# Changing a minibinder against HSDR_N

The target is the type I restriction enzyme R protein N terminus (HSDR_N) from an unclassified Fibrobacter.

Target sequence: MQETLYDPIRKKDVPATPEEHVRQATIRFLLDVVKVPEHAITVEFPLGLVDPKSDERADIVVSNFREGASIDRPWLMVECKAPGEYTWPELQVQLNRYLKILTPKYVMLALGDATRYFVLDPVGKTFKSVNSLPEYSNS

Starting binder sequence: PSENELTEEEIRELLRLRDEINREITRISRKLRRKLRKKARKVRSRRAKRQLLQLADLIETIAILLRLIVNYTFSVIVSQ

Backbone model:
Amino acid sequence: MQETLYDPIRKKDVPATPEEHVRQATIRFLLDVVKVPEHAITVEFPLGLVDPKSDERADIVVSNFREGASIDRPWLMVECKAPGEYTWPELQVQLNRYLKILTPKYVMLALGDATRYFVLDPVGKTFKSVNSLPEYSNS
Amino acid sequence: PSENELTEEEIRELLRLRDEINREITRISRKLRRKLRKKARKVRSRRAKRQLLQLADLIETIAILLRLIVNYTFSVIVSQ
């Protein structure tokens, strides 16, 4: 028996892995709580669109439609992990690679049993931990 | 401003409540998913079996979403 979840962004059924449960819950959170419009969300964003040498994909990217925004400066980048399927050093190495390519205003780590949010320091290139995200259209 | 200020003790109590709510969401989700999967093994209809399993998977996703919302809400409350 093949178990699947419906992905409303990709418009298809996807395998119901532990990480996929986290990803689908996160998508719903972005739509219903953060109020991100559906068309701003890209699942499995190809980093090669910004850096042709990369064959990696960011789990979820929320585009920034504000004046001055570009494809390499999204509003939010999300990394989804299932509990027990990552270590902090591995996640940090992965994030460091992705953040050399994308410069999001916010980062969200959706870890199943924990969630972390970060905002980019506008002066430097470092991220500061924060407790929440603002609503998308009102920031 | 004292009416909007949380004491250190009040923050600890709120975080204990957050943890209790999360544990209950996890416990109930696990119980419901086990019941659905047990019934799905006994059902002869392939369509009904798939629908019961799909409901169990949906409950798992909803539980993760509920914990996200609970954690988010308490983070906002204790940061005020």

All structures and outcomes here are computational predictions, with no experimental measurements behind them.

## Round 1: E60R and Y72Q

Problem: What happens when E60R reverses a charge and Y72Q removes an aromatic ring, both in the binder's second helix?

Solution: The variant ranks better and becomes the current lead. The start has no reliably modelled binding position, whereas R60 now rests against target H21, and Q72 meets target F29 and S132 while hydrogen-bonding to the L133 backbone. Either change could help seat the helix.

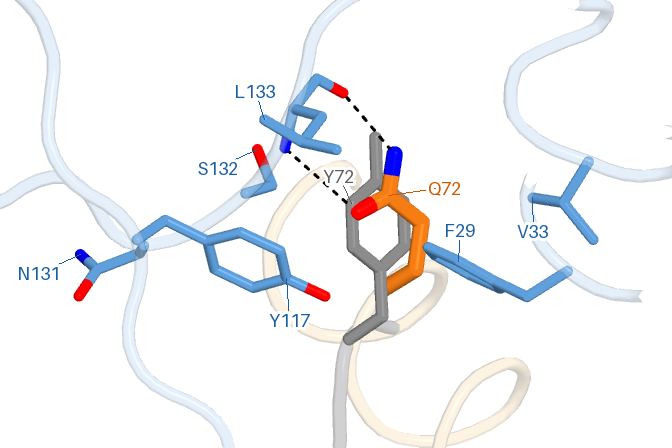
Binder change Y72Q, with the old side chain gray, the new one orange and target residues, including F29, S132 and L133, blue. The close-ups each come from a single predicted structure, whose polar contacts are dashed; the discussion ignores those that don't recur across predictions.

## Round 2: R60Q and T61L

Problem: How does the binder fare without a charge at 60 or a hydroxyl at 61?

Solution: The pair is predicted to be neutral, so the lead stands. Q60 still meets target H21. L61 loses threonine's hydrogen bond to that histidine but adds target L5 to its Q24 and A25 contacts, possibly an even trade.

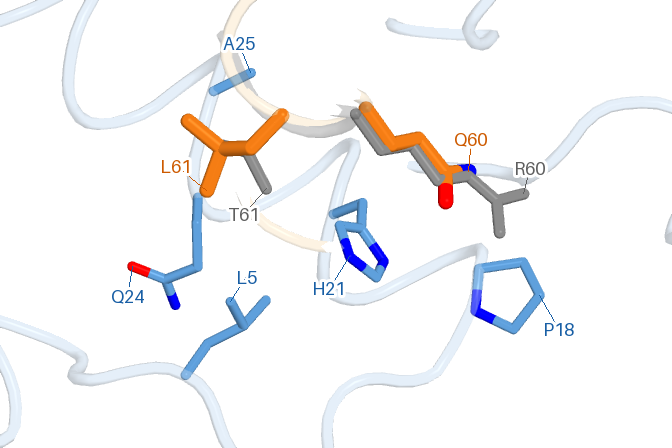
T61L and R60Q beside target L5, H21, Q24 and A25.

## Round 3: L53K and R60M

Problem: Does adding a positive charge at binder position 53 while removing one at 60 matter?

Solution: The ranking hardly moves, and neither change is kept. K53 and M60 preserve contact with target E3 and H21 respectively, though binder D57 loses touch with E3. Position 60 apparently needs no positive charge.

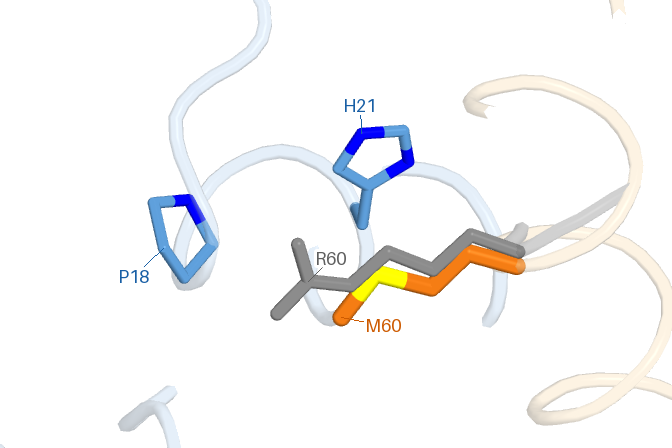
R60M beside target P18 and H21.

## Round 4: L53Y and I64Q

Problem: What follows from an aromatic ring at binder position 53 and an amide at 64?

Solution: The variant ranks far worse and is dropped. In the current lead, L53 contacts target E3, and I64 nestles against target H21, V22 and A25. The variant cannot be placed reliably. Burying polar glutamine on that largely nonpolar patch is a plausible cause, though tyrosine may contribute.

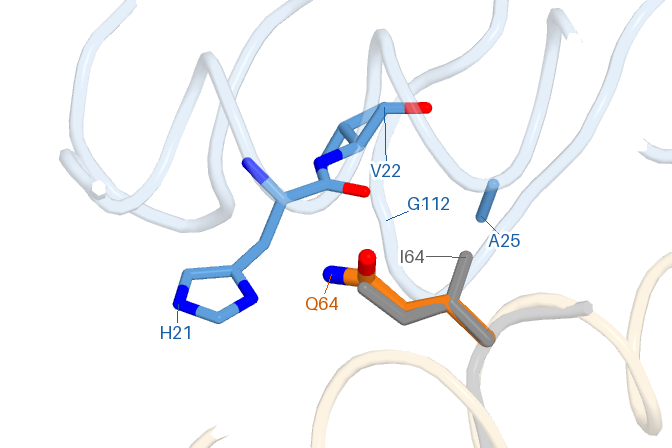
I64Q with target H21, V22, A25 and G112.

## Round 5: I62S and V76K

Problem: What if two hydrophobic residues in the binder's second helix become serine and lysine?

Solution: The modelled interface improves greatly, giving a new lead. Neither old residue touches the target consistently, nor does S62, and K76 only grazes target S132 and L133. These contacts do not explain the gain.

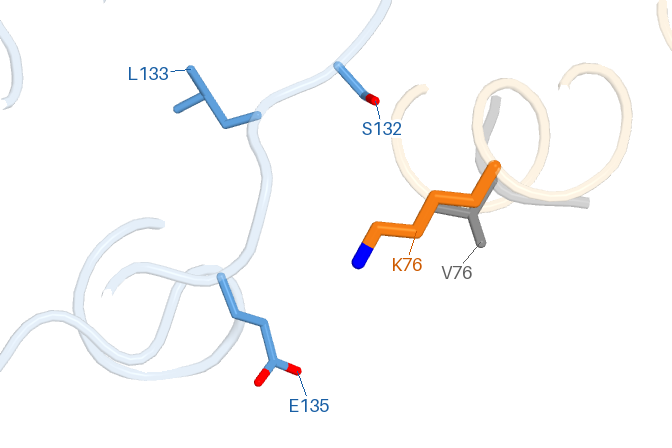
V76K near target S132, L133 and E135.

## Round 6: D57V

Problem: How does valine compare with aspartate at binder position 57?

Solution: Valine comes out ahead in the prediction and is carried forward. D57 contacts target E3 and H21, with its negative charge close to that of E3. V57 keeps those neighbours and adds target L5, probably replacing repulsion with hydrophobic contact. Binder Q54 also gains a hydrogen bond to the target T4 backbone, while binder L53 leaves E3.

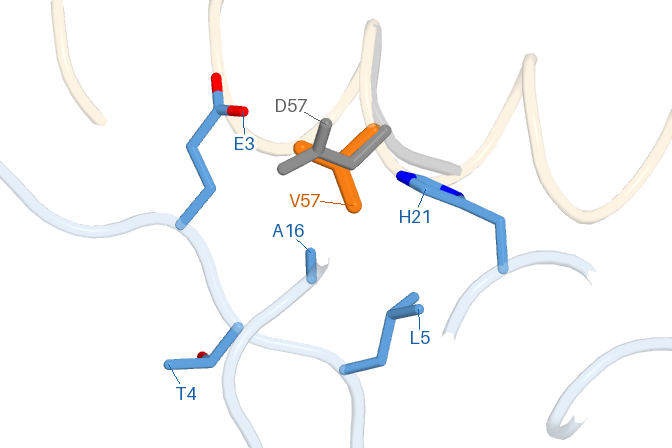
D57V among target E3, T4, L5 and H21.

## Round 7: V57T and T61Y

Problem: What do a hydroxyl at binder position 57 and a large ring at 61 do?

Solution: Together they are predicted to be deleterious, and the lead stays. T57 retains valine's contacts but is more polar. Y61 reaches target L5 and loses the hydrogen bond to target H21. Leucine makes that same trade harmlessly in round 2, so tyrosine's bulk or the polarity at 57 seems a likelier cause.

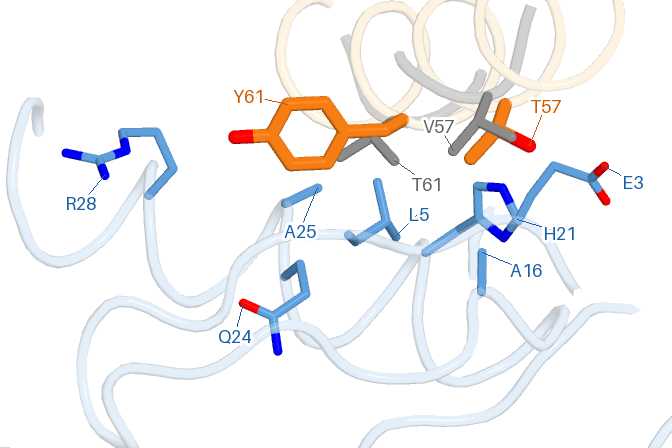
V57T and T61Y with target E3, L5, H21, Q24 and A25.

## Round 8: R60K and L68M

Problem: Do conservative swaps at binder positions 60 and 68 shift the prediction?

Solution: The variant ranks about level and is set aside. K60 stays against target H21. M68 keeps target F29 and exchanges T115 for A25, T26 and M108, while binder K76 settles against target S132. Reaching more residues need not mean a better fit.

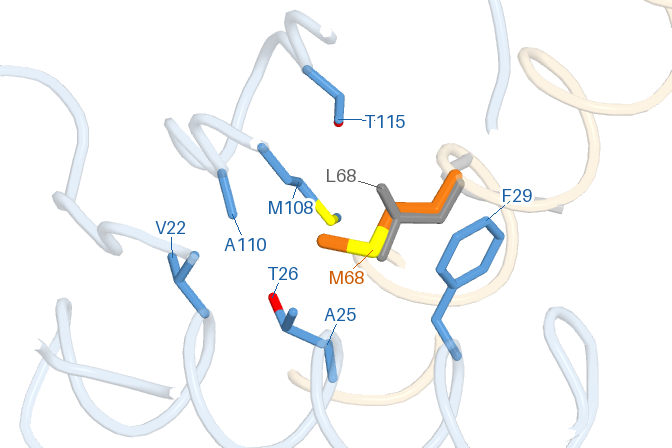
L68M among target A25, T26, F29, M108 and T115.

## Round 9: R50N and L65V

Problem: What is the effect of shorter side chains at binder positions 50 and 65?

Solution: The modelled interface deteriorates, so both are discarded. N50 touches target M1, as arginine does. V65 keeps target R28 but trades F29 for A25. Losing leucine's reach to the aromatic ring may be the cost, although the charge removed at 50 could also matter.

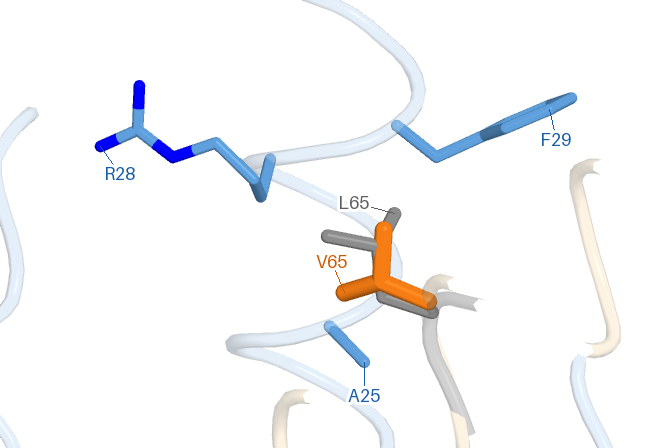
L65V beside target A25, R28 and F29.

## Round 10: L58E

Problem: What happens when binder L58 becomes acidic?

Solution: The change is neutral in the prediction and is not retained. Leucine only brushes target L5, whereas glutamate forms a salt bridge with target R28. The cost of drawing charged groups away from water may offset their attraction.

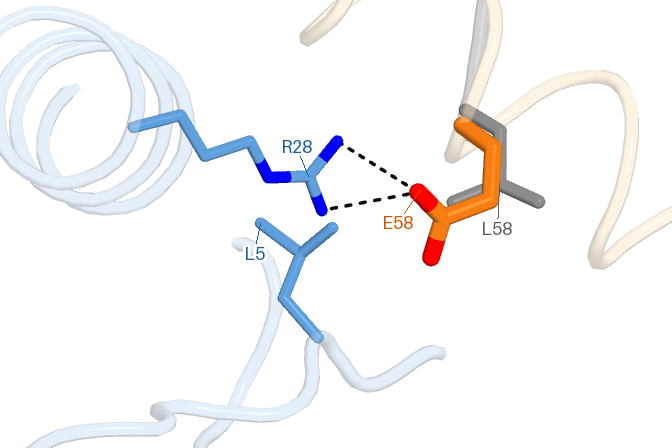
L58E with target L5 and R28.

## Round 11: I64H

Problem: How does histidine compare with isoleucine at binder position 64?

Solution: It is inferior by the score, and I64 stays. H64 keeps target H21 and reaches G112 but loses V22 and A25. Binder R67 also loses its hydrogen bond to the target G112 backbone. Together with round 4, this suggests that the patch prefers an aliphatic side chain.

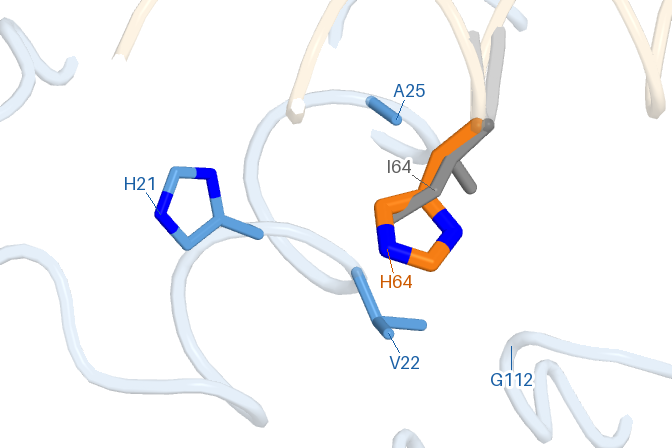
I64H among target H21, V22, A25 and G112.

## Round 12: L68M and T73I

Problem: What does methionine at binder position 68 do alongside isoleucine at 73?

Solution: The prediction is essentially unchanged, as is the lead. M68 again trades target T115 for T26 and M108 while keeping F29, and binder L65 picks up target A25. Neither residue at 73 engages the target steadily. Methionine again looks like a tolerated alternative to leucine.

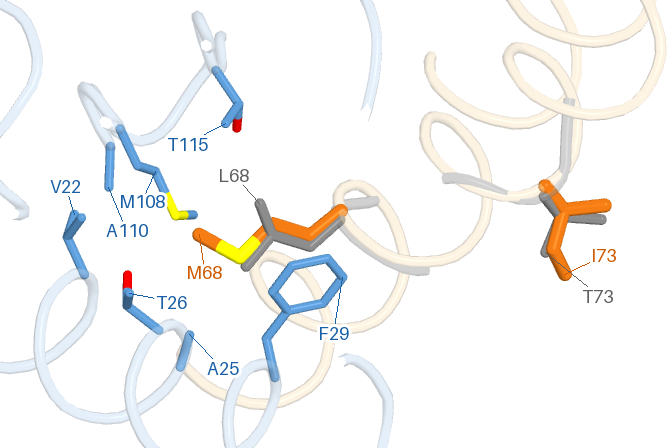
L68M and T73I, with target T26, F29, M108 and T115.

## Round 13: L58E and S75G

Problem: What does glutamate at binder position 58 do alongside glycine at 75?

Solution: The pair is predicted to be beneficial and becomes the current lead. E58 again bridges to target R28. G75 gives up serine's hydrogen bond to the target N131 backbone and only skims N131 and S132. Elsewhere, binder T61 gains target R28, binder L68 gains target A25, and binder N71 hydrogen-bonds to target T115.

Since L58E alone is neutral, glycine appears to matter, by itself or with glutamate. Removing its predecessor's side chain may let the helix settle closer.

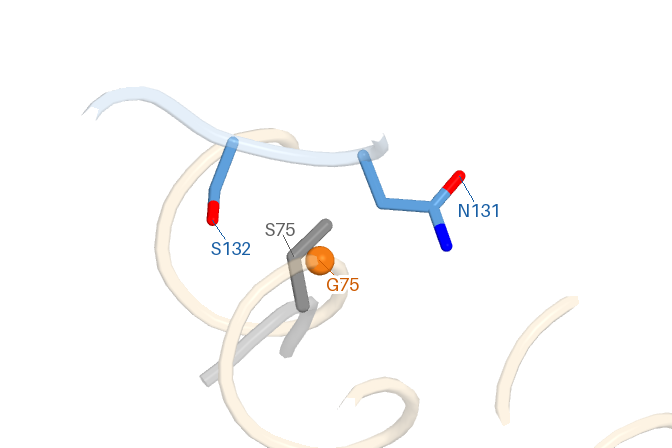
S75G beside target N131 and S132.

## Round 14: L65W and G75Q

Problem: What is the effect of larger side chains at binder positions 65 and 75?

Solution: They come out behind in the prediction and are dropped. W65 adds target A25 to R28 and F29, and Q75 lies more fully against target N131 and S132. However, binder L68 loses target A25, binder Q72 loses target S132, and the hydrogen bond from binder N71 disappears. Bulk at either position may wedge the helix away.

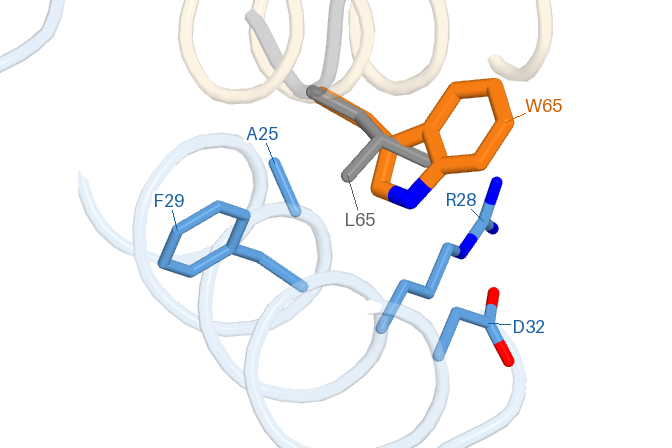
L65W with target A25, R28, F29 and D32.

## Round 15: R60V and L68A

Problem: How do small hydrophobic residues fare at binder positions 60 and 68?

Solution: The variant ranks worse, leaving the lead in place. V60 still meets target H21, but A68 keeps only target F29, losing A25 and T115. Binder V57 also loses H21, and binder N71 its hydrogen bond. Because position 60 tolerates several substitutions, a gap left by alanine is the likelier, though unisolated, cause.

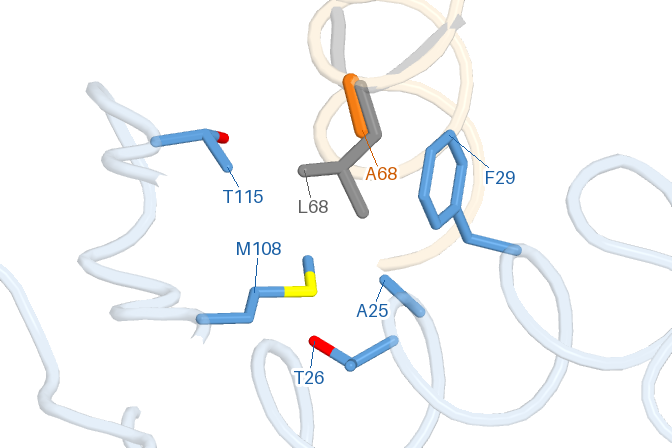
L68A among target A25, F29 and T115.

## Round 16: E58Q and R67K

Problem: What if binder position 58 loses its charge and 67 becomes lysine?

Solution: The two designs rank about equally, and the current lead is retained. Q58 forfeits the salt bridge to target R28 and lightly touches target L5. K67 loses the backbone hydrogen bond to target G112. New contacts from binder L65 and L68 to target A25 and T26, respectively, may compensate.

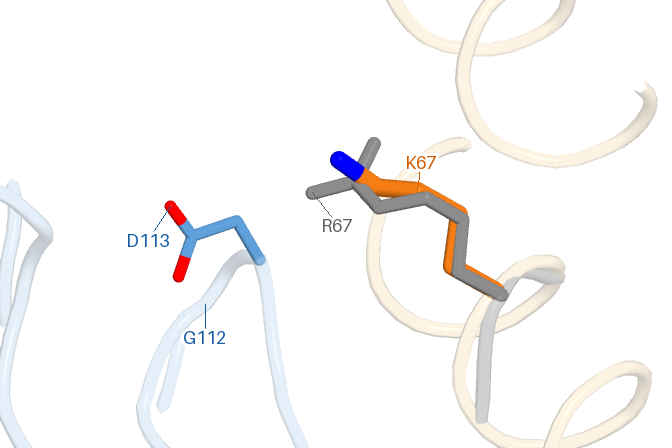
R67K near target G112 and D113.

## The overall best design

The round 13 variant ranks best, far above the start, with a confidently predicted interface. It carries D57V, L58E, E60R, I62S, Y72Q, S75G and V76K.

Final binder sequence: PSENELTEEEIRELLRLRDEINREITRISRKLRRKLRKKARKVRSRRAKRQLLQLAVEIRTSAILLRLIVNQTFGKIVSQ

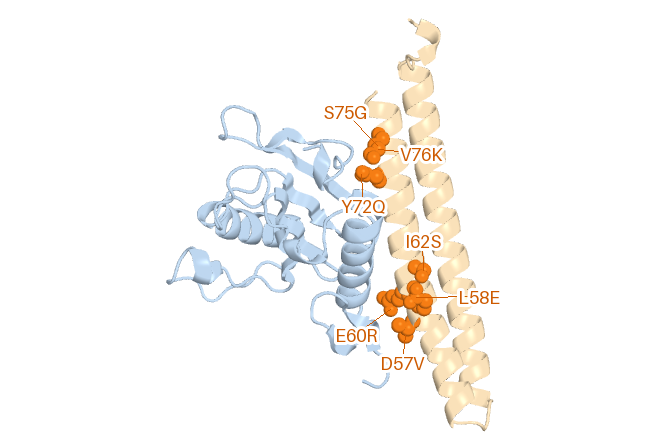
The final complex, with the target pale blue, the binder pale orange and side chains that differ from the start as orange spheres.

## What this target wants from a binder

The predictions favor an aliphatic stripe along the binder's second helix: V57 against target E3, L5 and H21, I64 against target V22 and A25, and L65 and L68 against target F29. Methionine also serves at 68.

Around that stripe, binder T61 hydrogen-bonds to target H21, binder N71 to target T115, and binder Q72 to the target L133 backbone. Binder position 60 accepts arginine, lysine, glutamine or methionine. Glycine at 75 is favored alongside E58, and S62 with K76 is favored for reasons the contacts leave open. The salt bridge from binder E58 and the hydrogen bonds from T61 and R67 appear dispensable.

The predictions argue against aspartate at binder position 57 and polar side chains at 64. Less certainly, because the evidence comes from paired changes, they disfavor large aromatic rings at 61 or 65 and shorter side chains at 65 or 68.